# Nanobody mutations against a bacterial TerB family protein

The target is a bacterial TerB family tellurite resistance protein.

Target sequence: MFLNKLSNNEKNAFLELAHYIARSDNDFSDKQKAIIQTYCLEMQINNIDFNQSSFEIKSVLENFKTENSQKIILLELMALVYSDNILHDKERDVLNQIIEIFNFNPALLNVYSEWTKSILAITAQGQALLEL

Starting nanobody, numbered sequentially along the chain: DVQLVESGGGLVQPGGSLRLSCAASGDISRIVGTGWYRQAPGKQRELVATIYILGSTDYADSVKGRFTISRDNAKNTVYLQMNSLRPEDTAVYYCNAQKEVAPYIIRDYWGQGTLVTVSS

Predicted starting complex, target first:
Amino acid sequence: MFLNKLSNNEKNAFLELAHYIARSDNDFSDKQKAIIQTYCLEMQINNIDFNQSSFEIKSVLENFKTENSQKIILLELMALVYSDNILHDKERDVLNQIIEIFNFNPALLNVYSEWTKSILAITAQGQALLEL
Amino acid sequence: DVQLVESGGGLVQPGGSLRLSCAASGDISRIVGTGWYRQAPGKQRELVATIYILGSTDYADSVKGRFTISRDNAKNTVYLQMNSLRPEDTAVYYCNAQKEVAPYIIRDYWGQGTLVTVSS
Repeated sequence: MFLNKLSNNEKNAFLELAHYIARSDNDFSDKQKAIIQTYCLEMQINNIDFNQSSFEIKSVLENFKTENSQKIILLELMALVYSDNILHDKERDVLNQIIEIFNFNPALLNVYSEWTKSILAITAQGQALLEL
Repeated sequence: DVQLVESGGGLVQPGGSLRLSCAASGDISRIVGTGWYRQAPGKQRELVATIYILGSTDYADSVKGRFTISRDNAKNTVYLQMNSLRPEDTAVYYCNAQKEVAPYIIRDYWGQGTLVTVSS
């Protein structure tokens, strides 16, 4: 939704981060794989072969230098983790780690979570109305 | 909205080859992935292979090196080349398309399936 506002360096970093969080519970779902493809289309970059052994979260997060970019990636990651309508504990832990590293108010997780659940519900309702 | 028609299934001996085809029609805009699942009797449907709109592929470990997925954009058709077939590859093979019907909403479309039987 907002990924086209990222710089090219930030887009590549976001894609690594998306792969990391989606794999955090050892259940990289087909819906999450499809959502990552939609991210690649929006950002106009190719998908990657994610290498977990070379991933370092603090190093990747250093690519997001503005508060606006930091908020964009948190919001977009929330959509990925809620793709199956539940926020798994390991995904929650990664999101909390990101908030702590960016030094954001911890309450931000709840605000973005509620926004994400609302947009997914309204969007699904809109799609259902087209099918009546 | 999206219609998927599979073909190419049949009976083949172990070690043989088959090529499955999946032709897509209808509103095929916003399809982000097309691929193959299979379901053997008494088993859960499982991923075989997917090709994504930007060209990347995903394979089940059990078929890596033996199966190849490819796409012909001019015909809106996805192919599964199955080589070195084994009796455990016997299943109904279903074409699947993943379409983004709204932001972050992925809908699956399925074909009716084509039977592949590998037996001596």

All structures and binding effects described here are computed predictions, not measurements.

## Trial 1: Y52G

Y52G, in the nanobody's CDR2, gives a far poorer predicted binder. The tyrosine packs against Q37 on a target helix, whereas with glycine the model cannot place the nanobody with confidence. Losing the ring probably removes an important support, and glycine may also loosen the loop. Y52 stays.

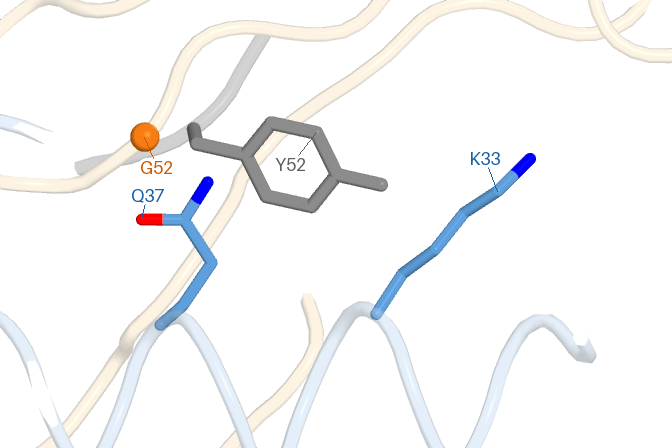
Y52G near target K33 and Q37, with the old side chain in gray, the new one in orange and target residues in blue. Each close-up shows one of several predicted models, with close polar atoms joined by dashes; only those that persist from model to model count as bonds in the text.

## Trial 2: R107H

In CDR3, R107H is predicted to be harmless, though no improvement. The arginine forms a salt bridge with target E131, which the shorter, mostly uncharged histidine only grazes. That charge pair seems to contribute little, and the starting design remains the best so far.

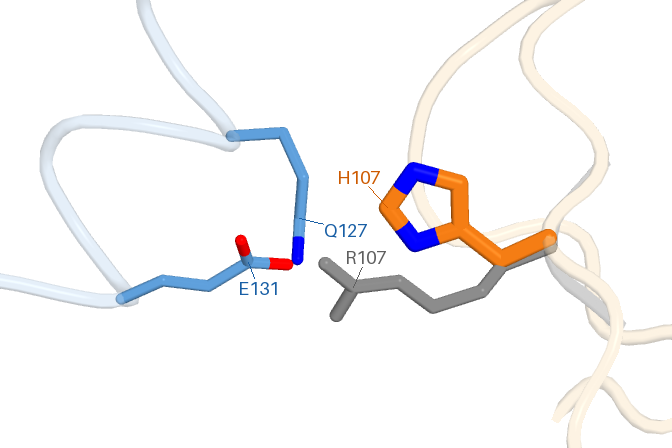
R107H with target Q127 and E131.

## Trial 3: R107N

R107N performs about the same as the starting design in silico. Asparagine gives up the salt bridge and makes no lasting contact with the target, while nanobody A102 picks up packing against target T123. As with histidine, the bridge looks dispensable, but replacing it brings no advantage, so R107 is retained.

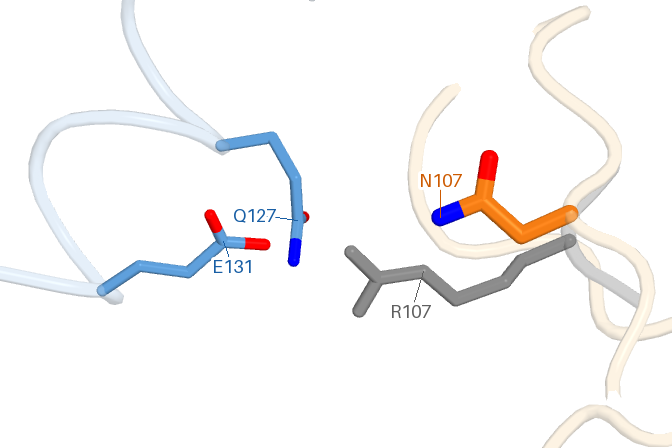
R107N alongside target Q127 and E131.

## Trial 4: I106Y

The CDR3 mutation I106Y is computed to be unfavorable. Isoleucine rests on target A34, and the tyrosine variant has no reliable docked structure to inspect. A plausible inference is that a long, rigid ring fits poorly this close to the target helix. The mutation is dropped.

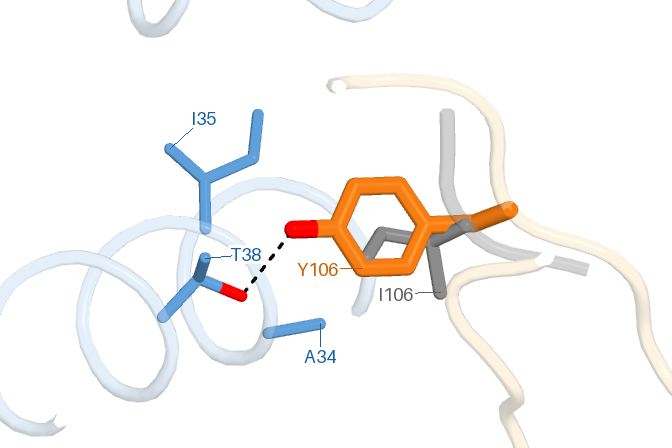
I106Y near target A34, I35 and T38.

## Trial 5: S56E

S56E, in CDR2, is predicted to stabilize the complex. Serine hydrogen-bonds to target Q37; glutamate preserves that interaction and also bonds to N47 in a target loop. Its greater reach probably helps, and a carboxylate is a good acceptor for both side-chain amides.

Elsewhere, nanobody A102 settles against target T123, and nanobody D1 comes near target E131, a potentially repulsive pairing. The S56E variant becomes the best design so far.

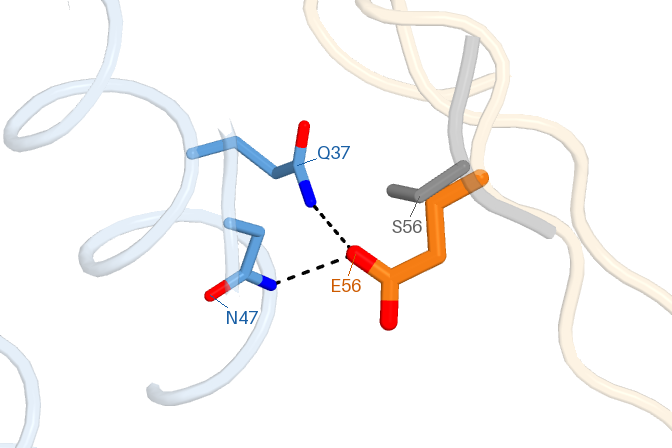
S56E with target Q37 and N47.

## Trial 6: Q98R

With Q98R in CDR3, the nanobody underperforms the S56E design in silico. Glutamine hydrogen-bonds to the backbone of target D30. Arginine might look like a natural partner for an aspartate, but here it merely packs against it, without a salt bridge. The lost hydrogen bond is the likely cost, even though the like-charge pairing of nanobody D1 and target E131 also disappears. Q98 is kept.

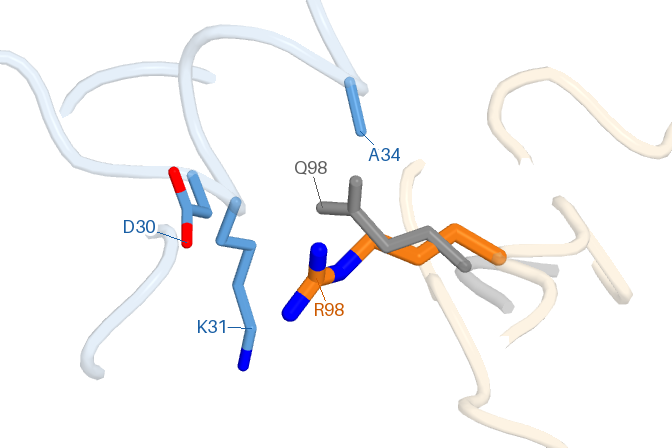
Q98R beside target D30, K31 and A34.

## Trial 7: I105V

Shortening a CDR3 side chain with I105V is computed to be neutral. Isoleucine packs on target T123 and A124 in the best design so far, while valine only brushes target L120 and T123. The full bulk of isoleucine appears unnecessary, but the mutation is not carried forward.

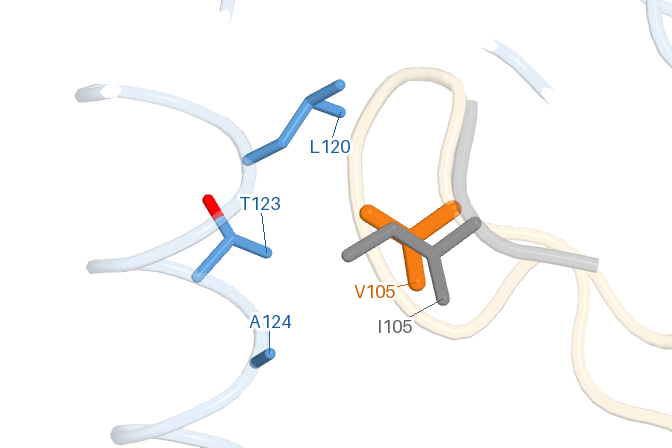
I105V with target L120, T123 and A124.

## Trial 8: A102G

A102G, also in CDR3, yields a better predicted binder. Alanine packs against target T123, which glycine hardly reaches. However, nanobody Y104 now packs on target W115, and nanobody D1 no longer sits near target E131.

The benefit therefore seems indirect: glycine's small size and backbone freedom may let the loop seat Y104 more snugly, and the relief of charge repulsion may contribute. A102G joins S56E in the best design so far.

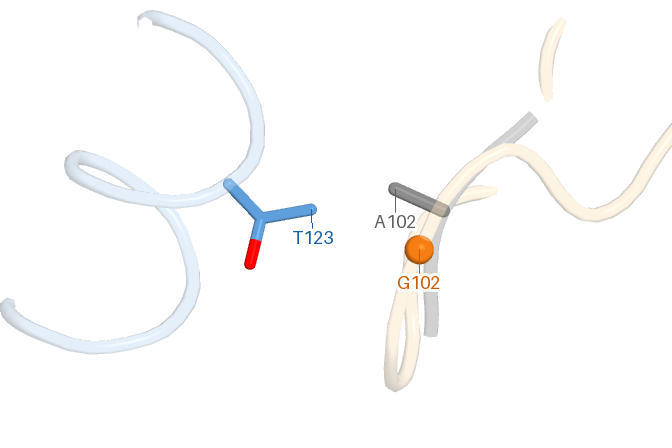
A102G next to target T123.

## Trial 9: V101T

V101T leaves predicted binding essentially unchanged. This CDR3 valine packs on target Q127, and the similarly shaped threonine makes a backbone hydrogen bond with the same residue. A bond through the main chain need not depend on the new hydroxyl, which may explain the lack of gain. V101 stays.

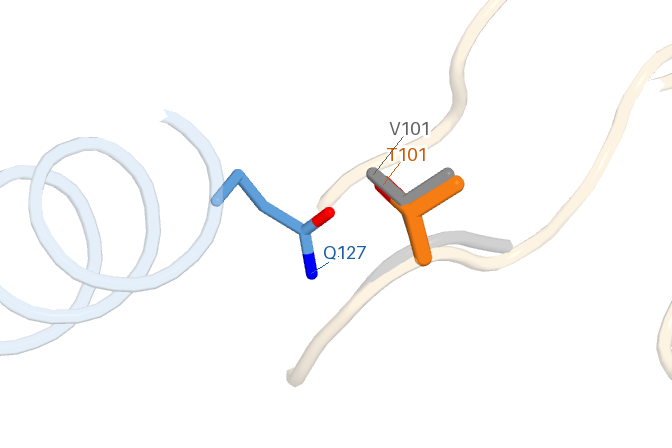
V101T next to target Q127.

## Trial 10: Y52I

Y52I is predicted to destabilize the complex severely. The tyrosine's packing against target Q37 gives way to an uncertain binding arrangement, as it does with glycine. Hydrophobicity alone seems insufficient, perhaps because a branched side chain cannot offer the amide a broad, flat face. The mutation is discarded.

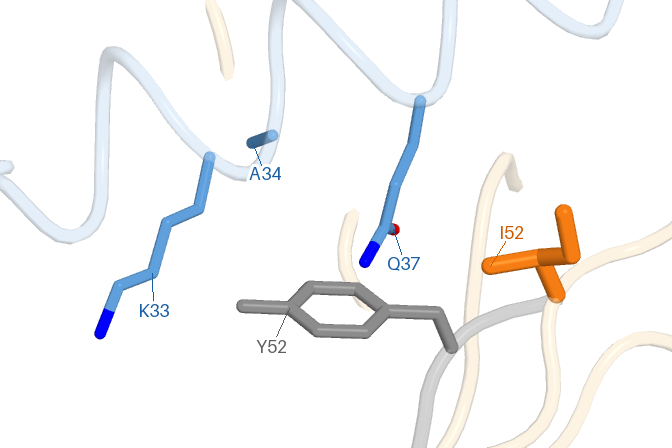
Y52I near target K33, A34 and Q37.

## Trial 11: Y52D

Y52D is computed to be strongly unfavorable. Aspartate could in principle pair with nearby target K33, but the model finds no convincing pose to replace the one with tyrosine on target Q37. A short, charged side chain apparently cannot stand in for the ring, so Y52 remains.

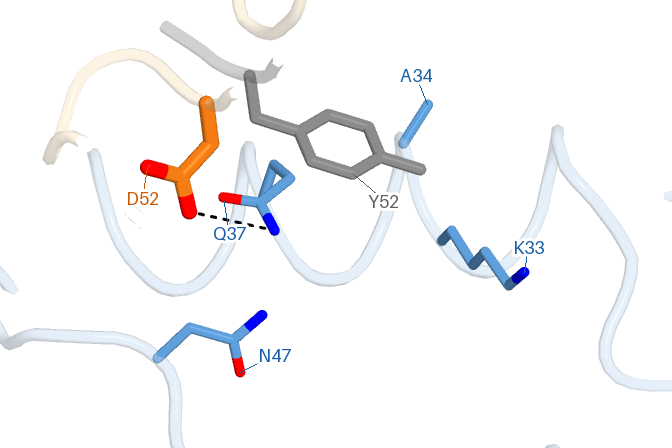
Y52D with target K33, A34, Q37 and N47.

## Trial 12: V101S

V101S is predicted to be neither helpful nor harmful. Valine's packing on target Q127 shrinks to a glancing contact between serine and target T123 and Q127. Together with the threonine result, this suggests that side-chain packing at this position matters little. The best design so far still carries just S56E and A102G.

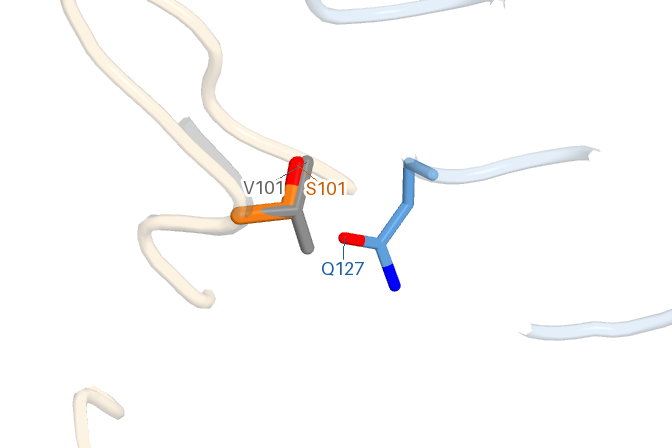
V101S beside target Q127.

## Trial 13: Y52L

The Y52L variant underperforms by a wide margin in silico. Leucine packs on target Q37, as tyrosine does, and on K33 too, but the surrounding interface shifts. Nanobody L54 leaves target L41 for packing and a backbone hydrogen bond with Q37, and nanobody Q98 loses its bond to the target D30 backbone.

Touching Q37 is evidently not enough. The tyrosine may hold both CDR2 and CDR3 in register with the helix, which would fit every substitution tried here. It stays in place.

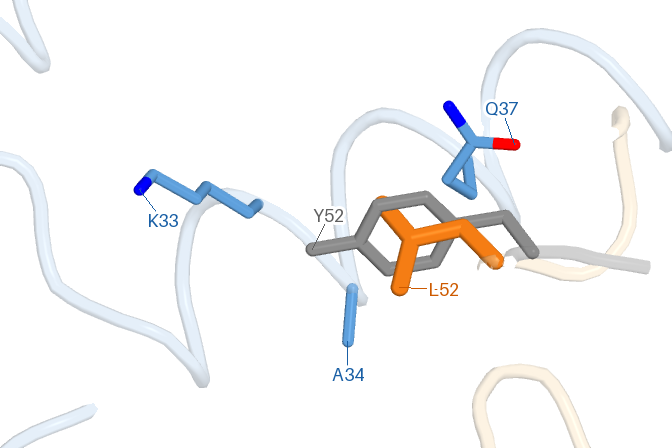
Y52L with target K33, A34 and Q37.

## Trial 14: I105T

I105T is predicted to be helpful. In the best design so far, this CDR3 isoleucine packs on target L120 and T123. Threonine keeps only the T123 contact, while nanobody P103 gains packing against target I119.

A small shift in the loop could account for the improvement. Size alone is an unlikely explanation, since the similarly sized valine is neutral, although that trial precedes A102G. Polarity may matter, but no new hydrogen bond shows why. I105T is carried forward.

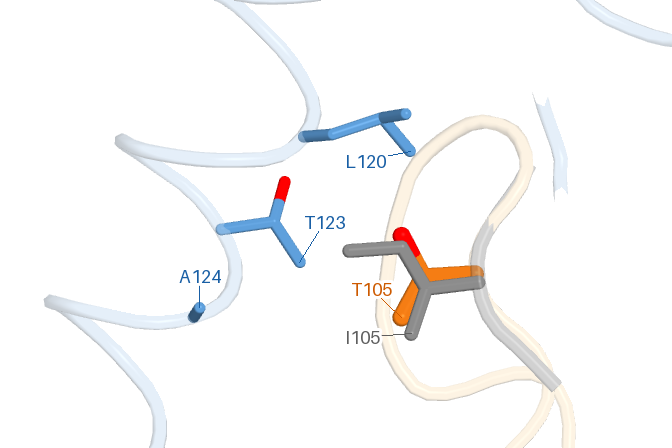
I105T near target L120, T123 and A124.

## Trial 15: V32D

V32D, in CDR1, is predicted to be very harmful. Valine sits lightly against target A34, T38 and L41, and aspartate still skims T38 and L41. Beyond that site, nanobody Q98 loses its hydrogen bond to the target D30 backbone, and nanobody I106 loses its packing on target I35. A charge beside this largely nonpolar patch is probably costly to shield from water and may displace CDR3. V32 is retained.

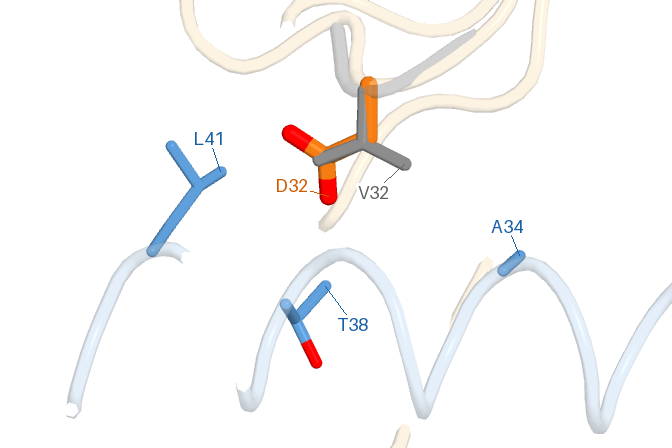
V32D with target A34, T38 and L41.

## The resulting design

The best design overall combines S56E, A102G and I105T. It is a far better predicted binder than the starting nanobody, and its interface is modelled with confidence.

Final sequence: DVQLVESGGGLVQPGGSLRLSCAASGDISRIVGTGWYRQAPGKQRELVATIYILGETDYADSVKGRFTISRDNAKNTVYLQMNSLRPEDTAVYYCNAQKEVGPYTIRDYWGQGTLVTVSS

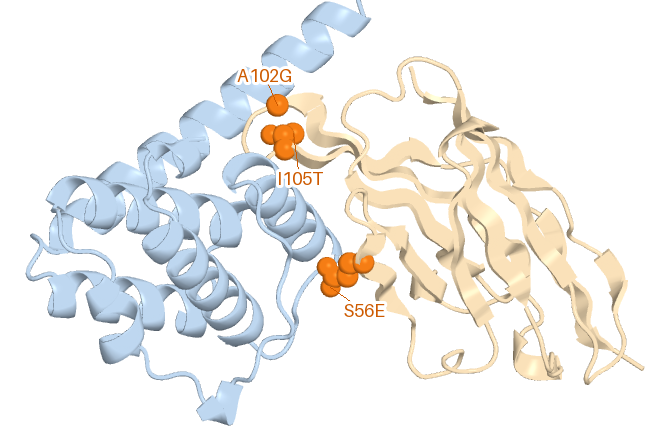
The whole final complex, with the target in pale blue, the nanobody in pale orange and side chains that differ from the start as orange spheres.

## What this target wants from a binder

The predictions favor a close fit along the target helix running from D30 to L41. On the nanobody, that means tyrosine at 52 against target Q37, glutamate at 56 reaching target Q37 and N47, and glutamine at 98 bonding to the target D30 backbone. Nonpolar V32 and I106 suit the patch around target A34.

Other nanobody contacts persist but are untested by mutation: I53 and L54 pack on target L41, D58 forms a salt bridge with target K33, and framework Y37 hydrogen-bonds to target D30.

In CDR3, the predictions favor glycine at 102 and threonine at 105, apparently because they help their neighbors fit. Nanobody P103 lies on target M1 and I119, while Y104, also untested, nestles among target M1, Y39, A79, W115 and I119 and hydrogen-bonds to target E76. Nanobody positions 101 and 107 tolerate the smaller or polar replacements tried.

The computed results argue most strongly against replacing the nanobody's Y52 with a small, aliphatic or acidic residue and against putting aspartate at 32. They also disfavor arginine at 98 and tyrosine at 106.